Q: The target is the bacterial exodeoxyribonuclease 7 small subunit: MKKSNKSFEDSLNRLEEISNLLDDEELGLDESIKLYEEGIELSKVCYTKLKEAELKVTTLKKNLETGSLEELSFSE

The starting minibinder is: NDEGLSLEERVERLVNRLLAKYRSAFKDIDRFEEMFKKLAARVAAAGGSPAFEELFRNGQKLLKATKEVIAREIKTDNEILQ

A: None of these binders has been made or tested, so all structures and binding effects are predictions.

Q: Is F to G at binder position 36 beneficial, detrimental or neutral?

A: Strongly beneficial, by prediction, and this variant becomes the parent. In the binder's first helix, F36 rests against target Y36, which glycine only grazes. Binder I29 loses target L15, but L7 and L14 gain target L69 and F74, and K38 hydrogen-bonds to the backbone of target D23. Removing the ring may let the helix settle more comfortably.

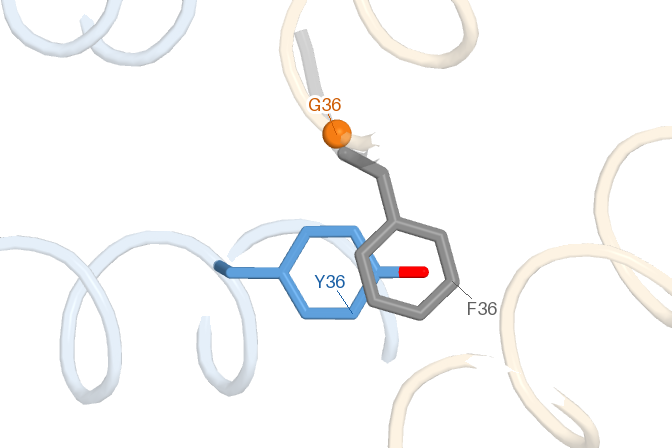
F to G at position 36 beside target Y36, with the old side chain gray, the new residue orange and the target blue. Each close-up shows one of several predicted models, with close polar atoms joined by dashes; the text counts only contacts that most of the models share.

Q: Does E to K at position 73 improve complementarity?

A: No, predicted binding is essentially unchanged, so the parent stays. This second-helix residue lies against target E54 either way. Lysine removes a like-charge pairing, but losses elsewhere, including binder E79's salt bridge to target K61, may offset that.

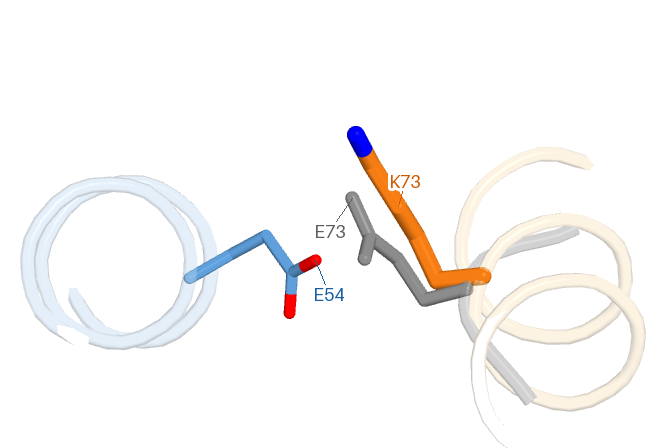
E to K at position 73 beside target E54, with the old binder laid onto the new pose.

Q: Does V to F at position 43 favour or disfavour binding?

A: Neither, in the prediction, and valine stays. The contact moves from target I33 to L29. Further along the helix, binder L18 gains contacts while L7, V11 and L14 lose some, apparently an even trade.

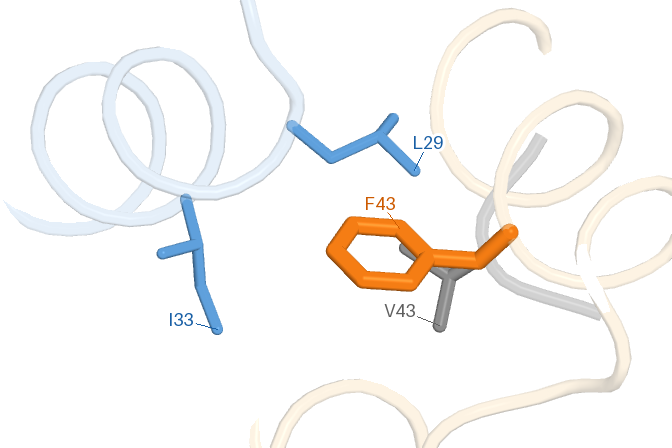
V to F at position 43, with target L29 and I33.

Q: Suppose someone swaps in F to L at position 32, A to K at 46 and L to M at 62. Is that an upgrade?

A: No, a predicted downgrade, so none is kept. Binder F32 nestles among target L15, I18, L22, Y36, G39 and I40, whereas leucine reaches only Y36 and G39. Binder K46 leans more fully on target L29, and M62 holds target K44 and Y47 but loses S43. An underfilled hydrophobic pocket is a plausible cause, though the round doesn't isolate it.

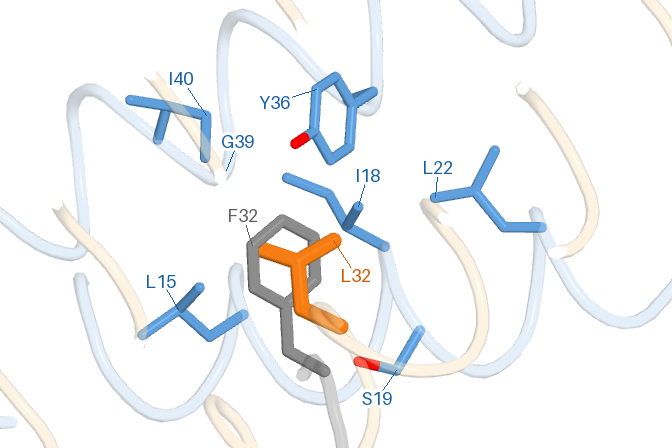
F to L at position 32, among target L15, I18, L22, Y36, G39 and I40.

Q: Would you expect R to H at position 31 to help engage the target?

A: No, modelled engagement seems unaffected, and arginine stays. Histidine gives up the hydrogen bond to target N20 and the salt bridge to D23, but remains against S19 and hydrogen-bonds to E16, which may compensate.

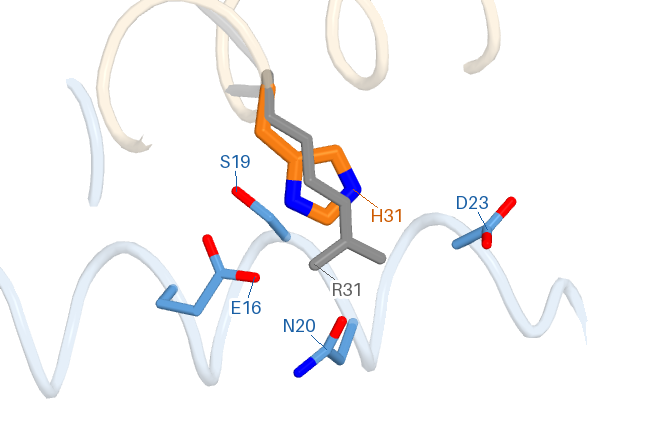
R to H at position 31, with target E16, S19, N20 and D23.

Q: Is V to I at position 69 likely to hurt the interaction?

A: No, the predicted interaction stays about the same, as does the parent. Isoleucine keeps target Y47 and exchanges L50 for K51, so the extra carbon seems merely to redistribute contact.

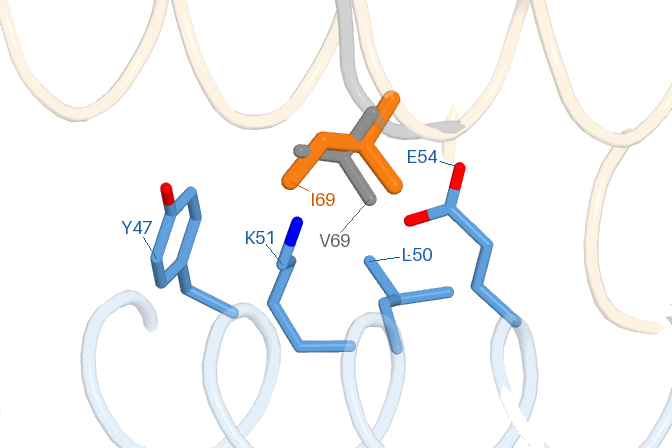
V to I at position 69, with target Y47, L50, K51 and E54.

Q: Which label fits D to N at position 2, F to I at 32 and L to V at 39: beneficial, detrimental or neutral?

A: Detrimental, by prediction, and all are dropped. Binder position 2 sits in a loop with no lasting target contact. I32 gains target S19 but loses G39 and I40, while V39 keeps target S32 and I33 but loses Y36. Smaller side chains probably fill this surface less well, though no single edit can be blamed.

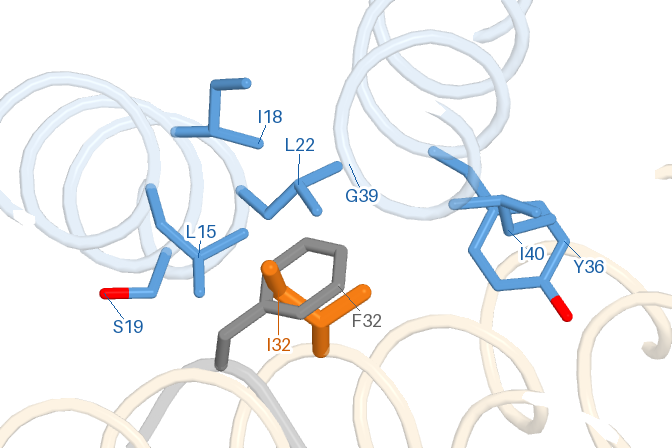
F to I at position 32, among target L15, I18, S19, L22, Y36, G39 and I40.

Q: Do D to T at position 28, L to F at 62 and D to L at 77 improve complementarity?

A: Yes, predicted binding improves, making this the parent. Binder D28 puts a negative charge near target E16, whereas neutral threonine fits against target L12, L15 and E16. F62 keeps leucine's partners, target S43, K44 and Y47. L77 settles onto target V57, which aspartate only brushes. Less repulsion and more hydrophobic contact may both contribute.

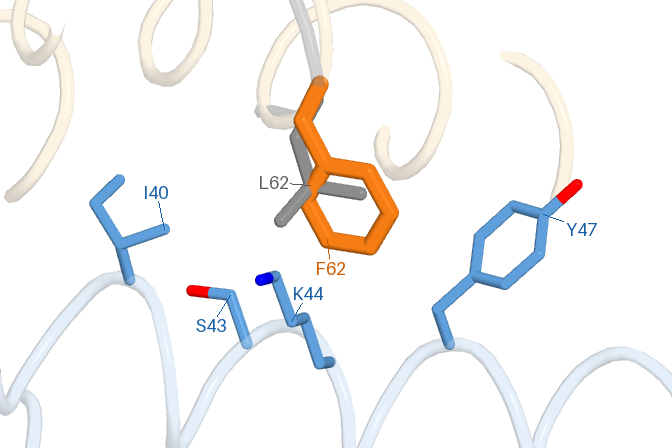
L to F at position 62, with target I40, S43, K44 and Y47.

Q: Does L to Y at position 39 favour or disfavour binding?

A: It disfavours predicted binding, so leucine stays. Tyrosine hydrogen-bonds to the backbone of target L27 and G28 but leaves I33 and Y36. The pose shifts, and binder R31 loses its salt bridge to target D23. The ring may be too large for leucine's place.

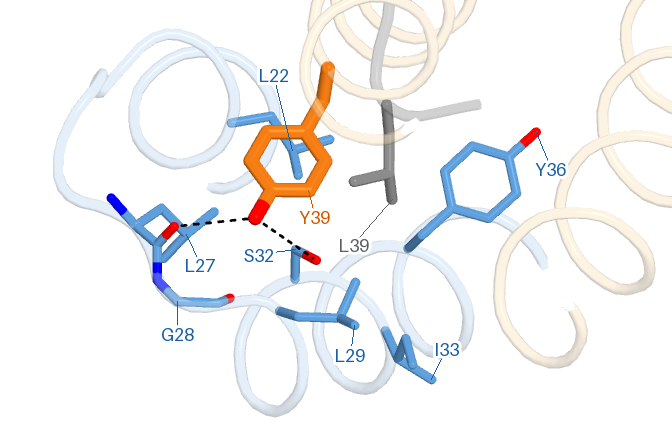
L to Y at position 39, with target L27, G28, S32, I33 and Y36.

Q: Would L to Q at position 55 be an upgrade?

A: No, the prediction is more of a wash, and it isn't kept. Leucine touches target Y36 and E37. Glutamine loses the aromatic contact but hydrogen-bonds to E37, perhaps a fair exchange.

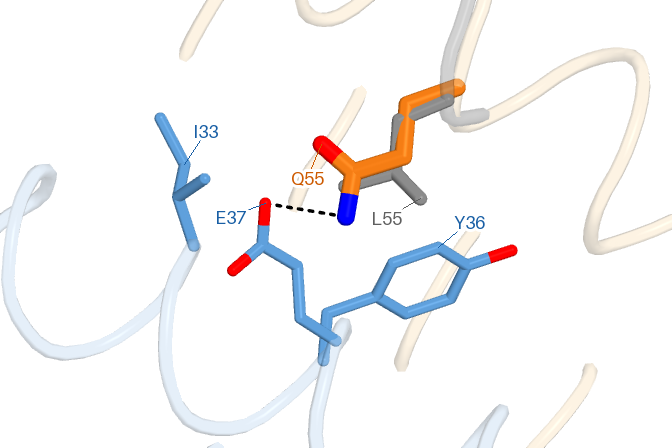
L to Q at position 55, with target I33, Y36 and E37.

Q: Should V to I at positions 43 and 69, with I to Q at 80, help engagement?

A: No, computed engagement seems unaffected, and the parent stands. Binder I43 adds target L29 to I33, while I69 keeps target Y47 but loses L50 and K51. Q80 trades packing against target L60 and K61 for a hydrogen bond to K61. Gains and losses may cancel.

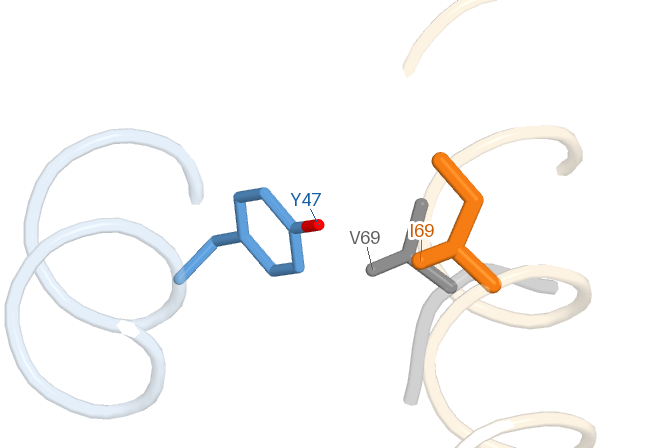
V to I at position 69 beside target Y47, with the old binder laid onto the new pose.

Q: Is L to V at position 7 likely to hurt?

A: No, predicted binding holds level, and leucine stays. Valine meets target L69, where this parent's leucine has no consistent partner, but that contact brings no evident benefit.

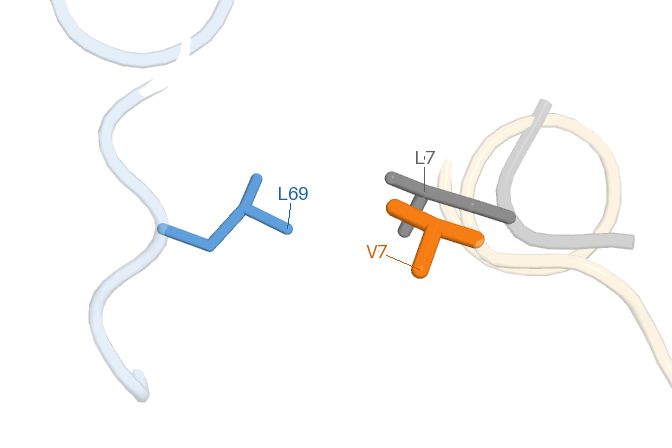
L to V at position 7, with target L69.

Q: How would you label F to K at position 52?

A: Neutral in the prediction, so it isn't adopted. Lysine still lies against target I33, presumably through its hydrocarbon stem. Binder F56 and Q60 gain contact with target Y36, while K38 and R42 lose polar links to target D23 and S32.

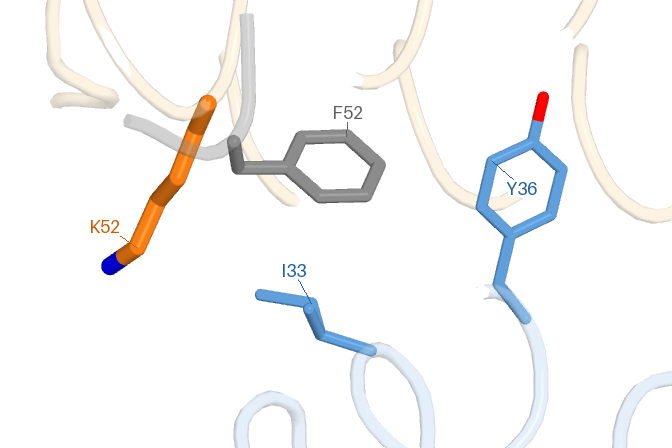
F to K at position 52, with target I33 and Y36.

Q: Does M to N at position 35 improve the fit?

A: No, modelled binding is about the same, and methionine stays. Both touch target S19 and L22. Asparagine adds hydrogen bonds to target S19 and D23, but binder K38 loses its hold on D23, possibly cancelling the gain.

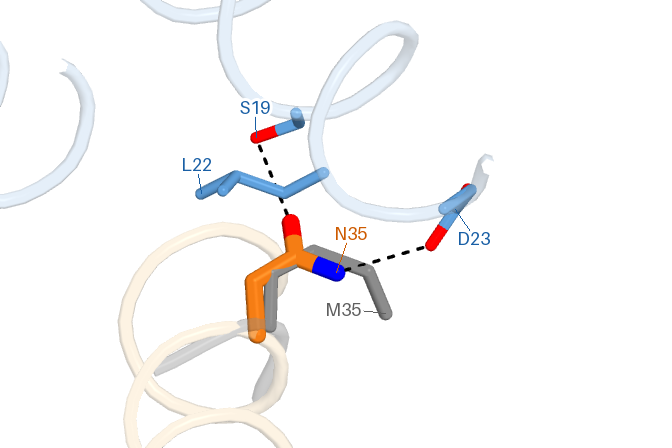
M to N at position 35, with target S19, L22 and D23.

Q: Do T to V at position 28, F to L at 62 and V to T at 69 favour or disfavour binding?

A: They are predicted to do neither, leaving the parent in place. Binder positions 28 and 62 keep their partners, while T69 retains target L50 but loses Y47 and K51. This suggests that position 62 doesn't require a ring.

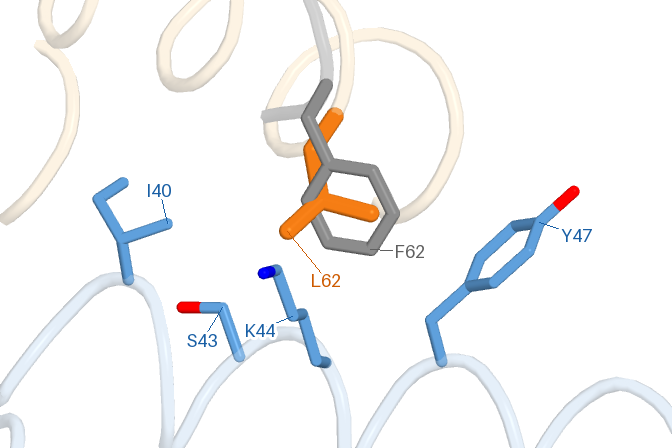
F to L at position 62, with target I40, S43, K44 and Y47.

Q: Suppose the edit is E to I at position 73. Is that an upgrade?

A: Yes, a predicted upgrade, and it becomes the parent. Isoleucine gives up a hydrogen bond to the backbone of target E54 but removes the like-charge pairing, keeps L50 and E54, and adds A53. Binder Y22 also reaches target A53. Since lysine makes no difference here in an earlier parent, hydrophobic fit probably matters beyond relieving repulsion.

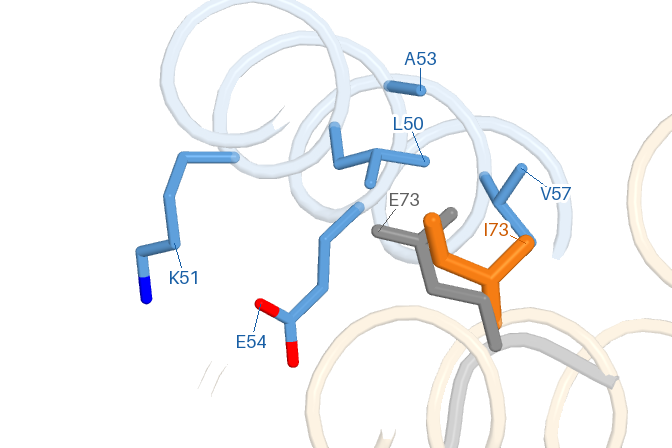
E to I at position 73, with target L50, A53 and E54.

Q: Would you expect T to V at position 28, F to L at 62 and T to I at 66 to help?

A: No, predicted engagement seems unaffected, so none is carried forward. Binder V28 stays against target L12 and E16 without threonine's hydrogen bond, and L62 keeps the same neighbours. I66 sits more firmly on target S43 and Y47, with no net gain for the round.

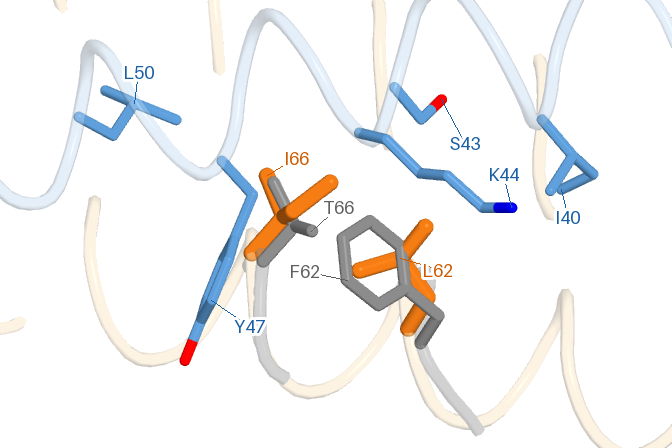
F to L at position 62 and T to I at 66, with target S43, K44, Y47 and L50.

Q: Is L to Y at position 55 likely to hurt the interaction?

A: No, it is expected to stay much the same, and leucine remains. Tyrosine keeps target Y36 and E37 and adds I40. The contacts don't explain why that fails to help.

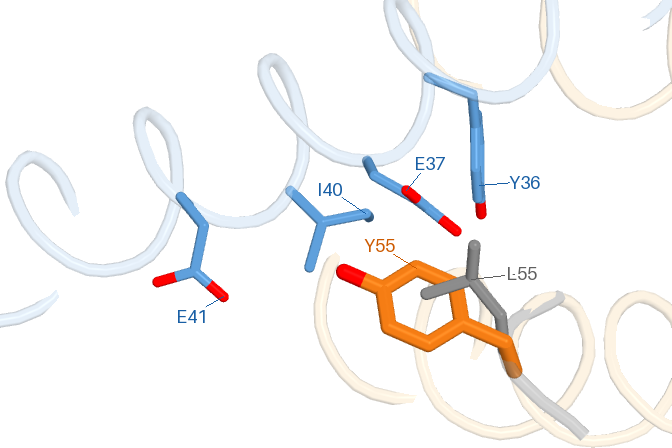
L to Y at position 55, with target Y36, E37, I40 and E41.

Q: Which design comes out best overall?

A: The one carrying G36, T28, F62, L77 and I73, which is predicted to bind far better than the start, with a confidently modelled interface: NDEGLSLEERVERLVNRLLAKYRSAFKTIDRFEEMGKKLAARVAAAGGSPAFEELFRNGQKFLKATKEVIARIIKTLNEILQ

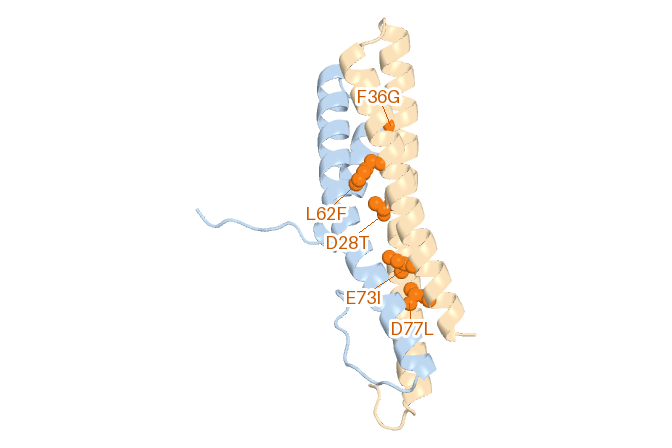
The final complex, with the target pale blue, the binder pale orange and side chains that differ from the start as orange spheres.

Q: What does this target want from a binder?

A: The predictions favour two helices presenting well-sized hydrophobic side chains. On the first, F32 fills the pocket around target L15, I18, L22 and Y36, L39 covers target I33, and position 36 does far better as glycine than as phenylalanine. Alongside, binder R31 and K38 pair with target D23, and a small uncharged residue at 28 suits target E16.

On the second helix, they favour leucine or phenylalanine at 62 against target Y47, isoleucine at 73 against target L50 and A53, and possibly leucine at 77 against target V57. Binder positions 31, 35, 43, 52, 55 and 69 tolerate the substitutions tried. They argue against tyrosine at 39 and, less certainly because those edits come in groups, against shrinking 32 or 39. Acidic side chains crowding target E16 or E54 also seem best avoided.